A binder for this site on a pentapeptide repeat-containing protein from Alphaproteobacteria has to meet three kinds of chemistry at once. The surface presents a nonpolar patch rich in leucine, exposed backbone groups that can hydrogen bond, and a scattering of charged side chains.

Target sequence: MTTNEMDRILQQHGEWLHSGNGGARAILIDADLRGLDLRAADLRNADLRGANLSDTDLSSANLSGANLSQANLYGSNLESALLTEADLSEADLRRANLSGTDLSHVEAWRANLKGSRVDPADLHTLLGCEMP

Starting binder sequence: MIKKSYSGDGVRVELDEDNILTVTVKPEGKEEVTLSYYFPNGPDDISLILDILSDVSEEMRKDRKMYDSFRRLLAKVLGLKPPR

All structures and binding effects here are computed rather than measured, and may be mistaken. The binder has 84 residues, so every residue numbered 90 or above belongs to the target.

At the start, the binder's first helix lays Ile46, Ile49, Leu50 and Leu53 against the target's Leu113, Val118, Leu123 and Leu127. Ser54 hydrogen bonds to the Leu113 backbone, and Asp55 pairs with Lys114. The second helix reaches Glu107, Trp109 and Leu126, while the tail runs along Gly128 to Glu130.

## Mutant 1: R61G, P83K

For the R61G and P83K mutant, the predicted verdict is a greatly improved binder. Loop residue 61 hydrogen bonds to target Arg110 through its backbone, so glycine keeps that bond. In the tail, Pro83 only rests against Gly128, whereas Lys83 forms a backbone-to-backbone hydrogen bond with it and also touches Cys129 and Glu130. Lys81 gains packing against Glu130 too.

Proline lacks a backbone NH and restricts the chain, so its removal plausibly lets the tail pair more closely with the target, although neither replacement is tested alone. Both are carried forward.

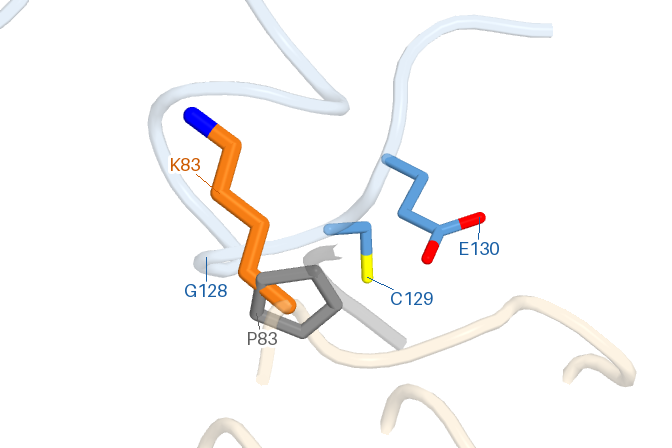
P83K beside target Gly128, Cys129 and Glu130, with the old side chain gray, the new one orange and target residues blue. Only one of the repeated predictions is pictured each time, with dashes for its possible hydrogen bonds; the text follows the consensus of the predictions, so the two can differ.

## Mutant 2: I46V, R71K

Consider I46V with R71K, a pair predicted to hurt binding relative to the best design so far. In the first helix, the shorter Val46 keeps Pro120 but trades Leu123 for Val118. In the second, Lys71 still lies against Leu127 but lacks arginine's hydrogen bond to the Leu126 backbone. Either loss could contribute, and the pair is set aside.

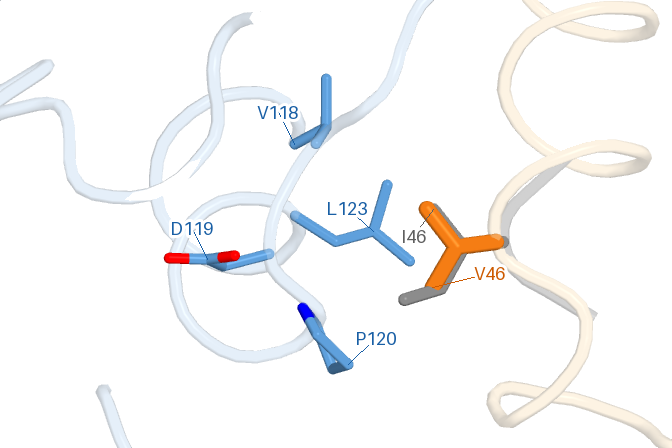
I46V with target Val118, Asp119, Pro120 and Leu123.

## Mutant 3: I46V, L53Y

Against this target, I46V with L53Y is computed to be unfavorable. Val46 again loses Leu123. Farther along the first helix, Tyr53 gives up leucine's contact with Leu127, touching Leu113 and hydrogen bonding to the Ala108 backbone instead. The new bond apparently does not repay the lost nonpolar packing, and neither replacement is kept.

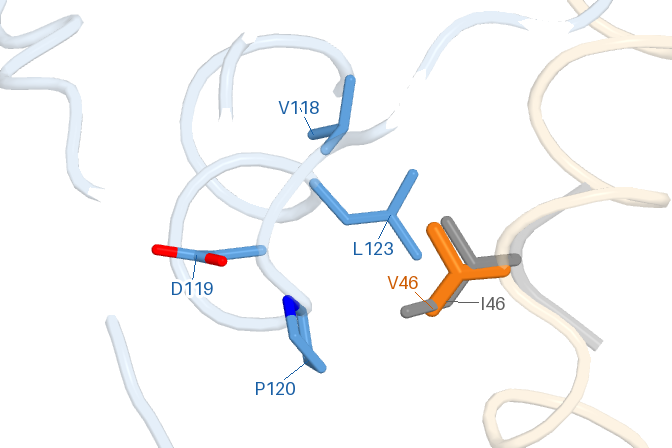
I46V near target Val118, Pro120 and Leu123.

## Mutant 4: D55Y, D63S

For D55Y with D63S, the predicted outcome is a large loss of affinity. Tyr55 can lean on target Lys114 but cannot replace aspartate's salt bridge. Although Glu58 takes up that lysine and Lys81 pairs with Glu130, Asp51 loses contact with Lys114 and Ser54 with Asn112. Loop residue 63 only grazes Trp109 in either form, making position 55 the likelier cause. Both aspartates stay.

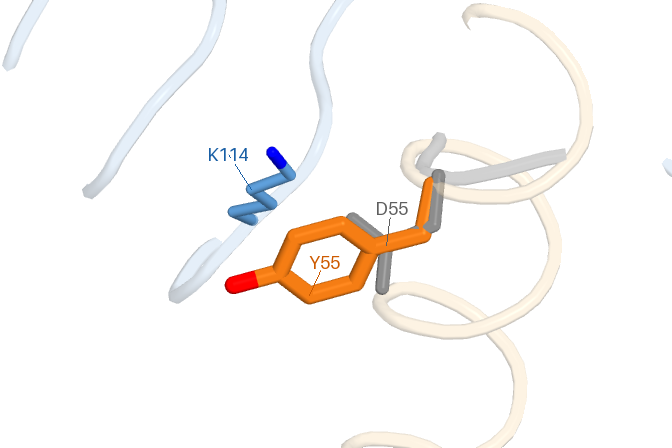
D55Y beside target Lys114.

## Mutant 5: L50A, D51E, L53M, Y67K

With L50A, D51E, L53M and Y67K in place, the binder is predicted to fall far short of the best design so far. Beforehand, Leu50 covers Leu113 and Val118, Asp51 touches Lys114, Leu53 meets Leu127, and Tyr67 of the second helix rests on Trp109. The mutant cannot be placed reliably, so its contacts are unknown. Losing nonpolar surface at 50 and an aromatic ring at 67 may be costly, but the four effects cannot be separated. None is retained.

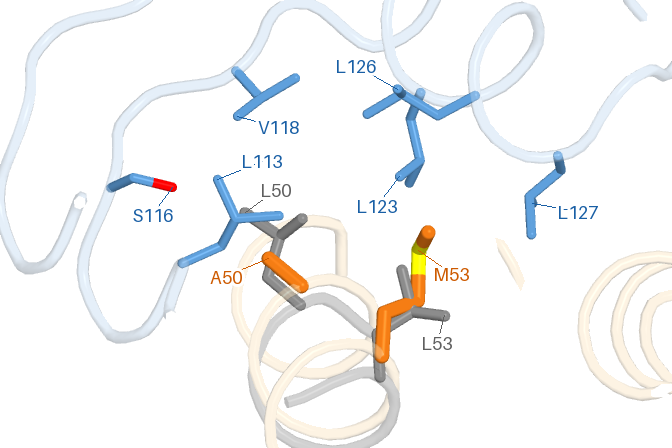
L50A and L53M with target Leu113, Val118, Leu123 and Leu127.

## Mutant 6: K62R, R71M, L80D, K83L

According to the model, K62R, R71M, L80D and K83L together probably lower affinity sharply. In the loop, Arg62 preserves lysine's contacts with Glu90 and Trp109 but sits near the like charge of Arg110. Met71 keeps Leu127, yet its side chain cannot donate a hydrogen bond to Leu126.

In the tail, Asp80 gives up leucine's packing on His124 and Cys129 and merely brushes Met131, while Leu83 loses its hold on Gly128 to Glu130. The whole binder shifts, suggesting that several anchors have loosened together. The set is discarded.

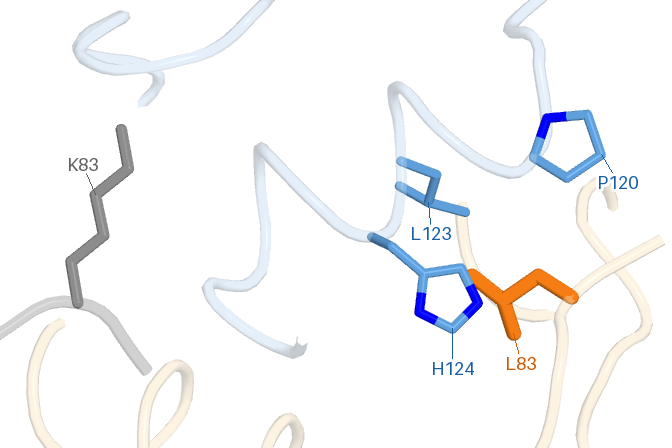
K83L, with the old binder laid onto the new pose, and target Pro120, Leu123 and His124.

## Mutant 7: L53V, S54L, G61D, K83F

For L53V, S54L, G61D and K83F, the computed verdict is a severely impaired binder. The original residues supply packing on Leu127 and hydrogen bonds to Leu113, Arg110 and Gly128. No dependable arrangement emerges for the mutant, so contacts cannot explain the result. In general, valine has less reach than leucine, leucine lacks serine's hydroxyl, and aspartate allows fewer loop conformations than glycine. All four replacements are dropped.

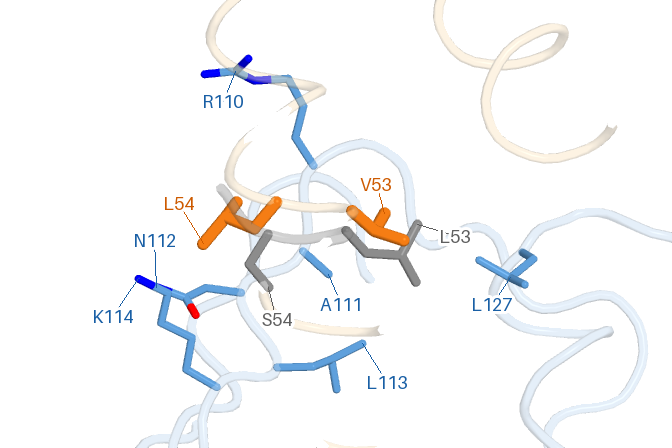
S54L and L53V with target Asn112, Leu113, Lys114 and Leu127.

## Mutant 8: S54L, L80W

Now take S54L with L80W, which is predicted to hurt binding badly. Leu54 still touches Asn112 and Lys114, but serine's hydrogen bond to the Leu113 backbone is gone. Trp80 adds Leu123 and Leu127 to the tail's contacts with His124 and Cys129. Broader contact need not mean better fit: the ring may crowd the patch, or Leu54 may cover a backbone group left without a partner. Neither is adopted.

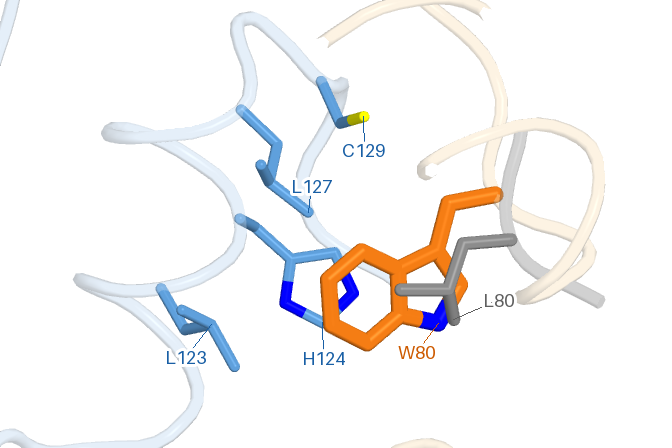
L80W among target Leu123, His124, Leu127 and Cys129.

## Mutant 9: I46W, I49Y

The pairing of I46W and I49Y is modelled as strongly unfavorable. Trp46 keeps Leu123 but moves from Pro120 to His124, and Tyr49 scarcely reaches the Leu123 that isoleucine packed against. Some contacts appear elsewhere along the first helix, but Asp51 leaves Lys114, Lys62 leaves Trp109 and Leu80 leaves His124. Two large rings one turn apart probably disturb how the helix sits. The pair is rejected.

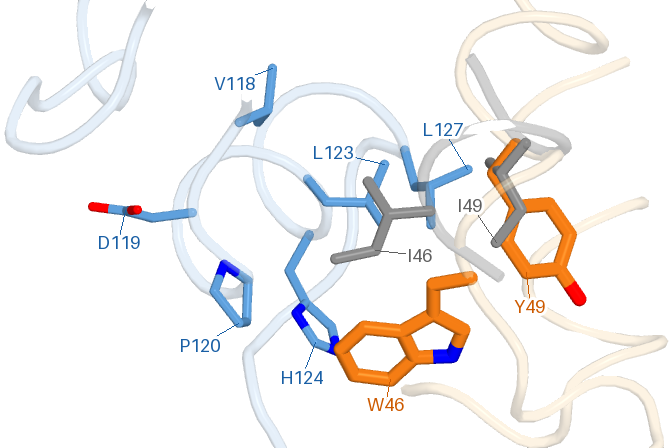
I46W and I49Y with target Pro120, Leu123, His124 and Leu127.

## Mutant 10: I46V, L80F

For I46V with L80F, the prediction is essentially no change in affinity. This time Val46 keeps both Pro120 and Leu123 and adds Val118. Phe80 retains Cys129 and exchanges His124 for Leu123 and Leu127, while Lys83 loses its backbone bond to Gly128 and Lys81 its packing on Glu130. Gains and losses may cancel, and the best design so far stands.

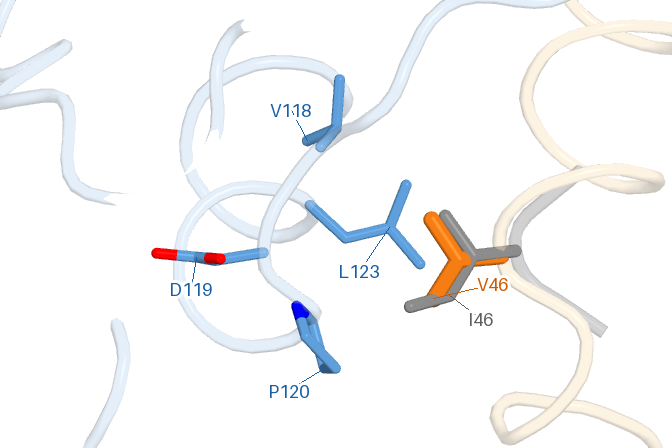
I46V alongside target Val118, Pro120 and Leu123.

## Mutant 11: L53K, D55S

Carrying L53K and D55S, the binder is expected to perform far worse than the best design so far. Its position on the target is too uncertain to reveal new contacts. The old ones suggest two penalties: Lys53 puts a charge where leucine met nonpolar Leu127, and Ser55 removes the charge that paired with Lys114. Neither goes forward.

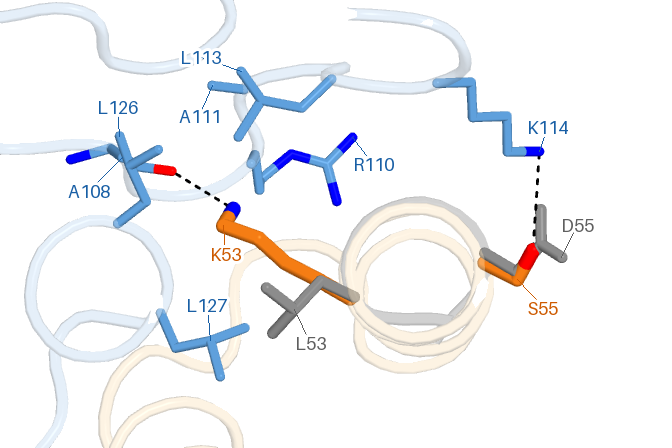
L53K and D55S with target Leu113, Lys114, Leu126 and Leu127.

## Mutant 12: E28K, I49T, R71K, L73H

By the model's estimate, E28K, I49T, R71K and L73H together probably raise affinity. Thr49, branched like isoleucine but smaller, keeps Leu123 and adds Leu127. Leu50 also gains Leu123, though Ser54 loses Asn112. Unlike in mutant 2, Lys71 preserves both the hydrogen bond to Leu126 and the packing on Leu127.

Loop position 28 and second-helix position 73 make no lasting target contact before or after. A closer fit of the first helix is a plausible explanation, but no single replacement can take the credit. All four enter the best design so far.

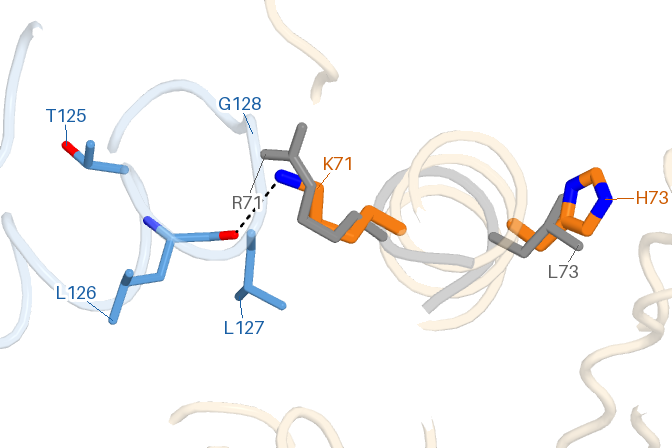
R71K and L73H with target Thr125, Leu126, Leu127 and Gly128.

## Mutant 13: Y38D, L53Y

For Y38D with L53Y, the predicted verdict is an impaired binder relative to mutant 12. Position 38, in the fourth strand, has no stable target contact in either form. Tyr53 keeps Leu127 and adds Leu113 and the bond to Ala108, but Thr49 loses Leu127 and Lys71 loses its bond to Leu126. The ring may be accommodated at its neighbors' expense. Neither replacement is kept.

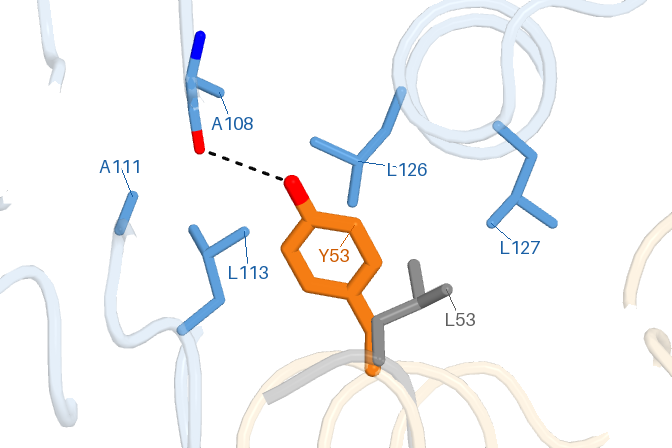
L53Y with target Ala108, Leu113, Leu126 and Leu127.

## Mutant 14: I46V, L53Y

Consider I46V and L53Y again, now on mutant 12, where they are predicted to hurt binding greatly. Val46 adds Val118 to isoleucine's contacts, Tyr53 adds Ala108 and Leu113, and Lys81 gains a salt bridge to Glu130. Yet Thr49 again parts from Leu127, and the Lys71 bond to Leu126 breaks. These losses may explain the direction of the change, though not clearly its size. The pair is dropped.

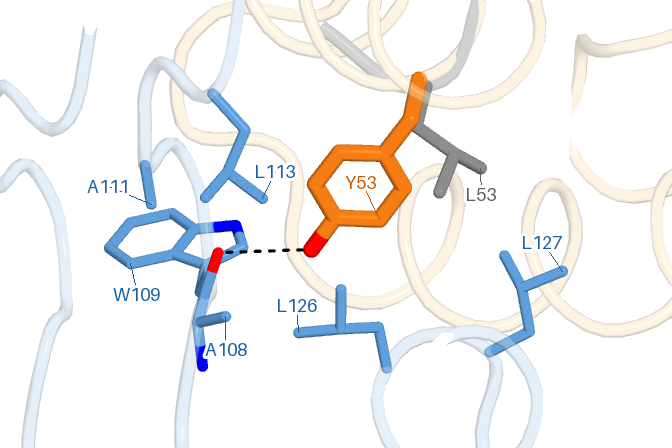
L53Y near target Ala108, Trp109, Leu113 and Leu127.

## Mutant 15: T24I, L53Y

T24I combined with L53Y is computed to be unfavorable. Neither threonine nor isoleucine at 24, in the third strand, holds a target contact. Tyr53 trades Leu127 for Leu113 and the Ala108 bond, and the same losses recur at Thr49 and Lys71. Every mutant containing Tyr53 fares worse whatever its partner, which implicates the tyrosine without isolating it. The best design so far is unchanged.

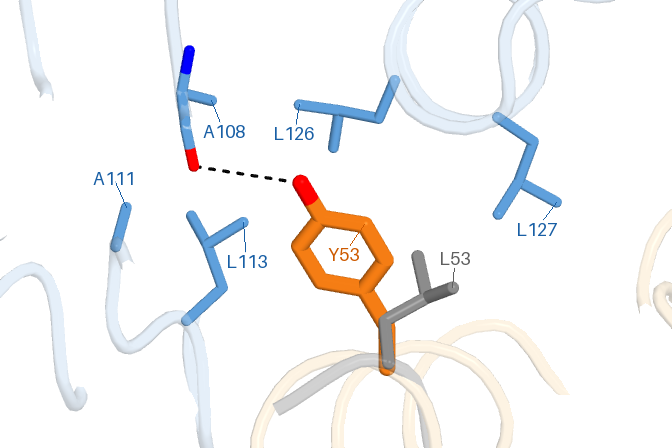
L53Y beside target Ala108, Ala111, Leu113 and Leu127.

## Mutant 16: M60L, R84D

For M60L with R84D, predicted affinity stays about the same. Position 60, in the first helix, has no persistent target contact with either side chain. Terminal Arg84 pairs with Glu130 in the starting design but has no steady partner in the best design so far, and Asp84 finds none either. This may be why even a charge reversal matters little. The replacements are not retained.

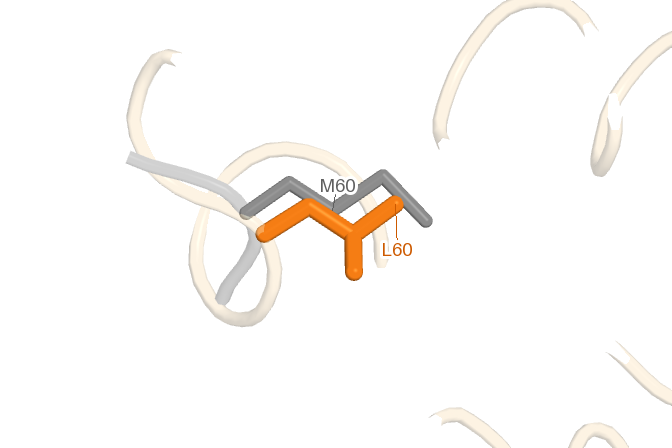
M60L, with no target residue close enough to be drawn.

## Mutant 17: I46M, S57I, Y67K, L80I

With I46M, S57I, Y67K and L80I in place, the modelled binder falls far behind the best design so far. Beforehand, Ile46 contacts Pro120 and Leu123, and Leu80 contacts His124 and Cys129. Ser57 in the first helix and Tyr67 only skim Arg110 and Trp109, respectively. The mutant yields no trustworthy complex, leaving the cause unresolved, although reshaping two nonpolar contacts at once could contribute. None of the four is kept.

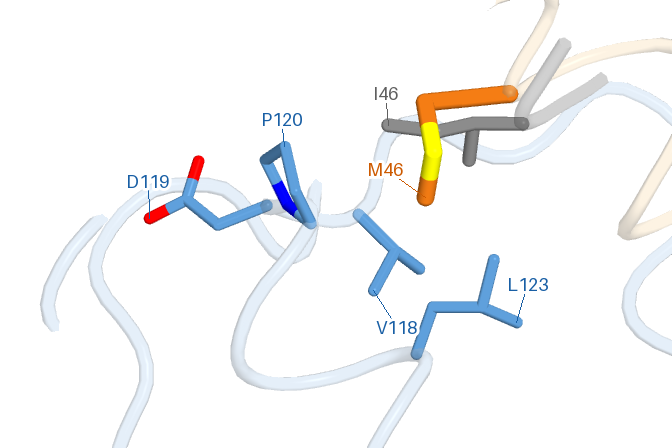
I46M with target Val118, Asp119, Pro120 and Leu123.

## What the target asks of a binder

The best design overall is mutant 12, predicted to bind far better than the start. It carries E28K, I49T, R61G, R71K, L73H and P83K.

Final sequence: MIKKSYSGDGVRVELDEDNILTVTVKPKGKEEVTLSYYFPNGPDDISLTLDILSDVSEEMGKDRKMYDSFKRHLAKVLGLKPKR

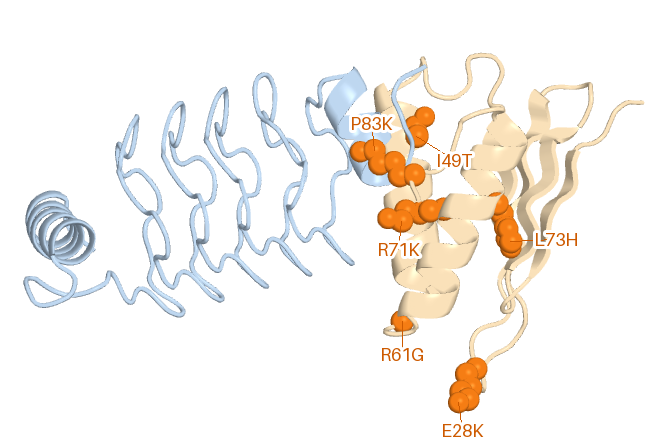
The final complex, with the target pale blue, the binder pale orange and side chains that differ from the start as orange spheres.

The predictions favor compact side chains over the target's nonpolar patch: Ile46, Thr49, Leu50 and Leu53. Beside them, they favor a small hydroxyl at 54 for the Leu113 backbone and an acid at 55 for Lys114. Positive side chains at 62 and 64 pair with Glu90 and Glu107 while resting on Trp109, and Gly61 bonds to Arg110 through its backbone. Position 71 suits arginine or lysine, provided that it reaches the Leu126 backbone. In the tail, the favored arrangement is a nonpolar residue at 80, followed by Lys81 and Lys83 pairing their backbones with Glu130 and Gly128.

Because replacements always come in groups, the warnings are inferences. The predictions disfavor large rings at 46 and 49 together, tyrosine or a charge at 53, loss of the hydroxyl at 54 or the acid at 55, and changes that pull the tail off the target. An added contact offers little when it displaces those already holding the interface together.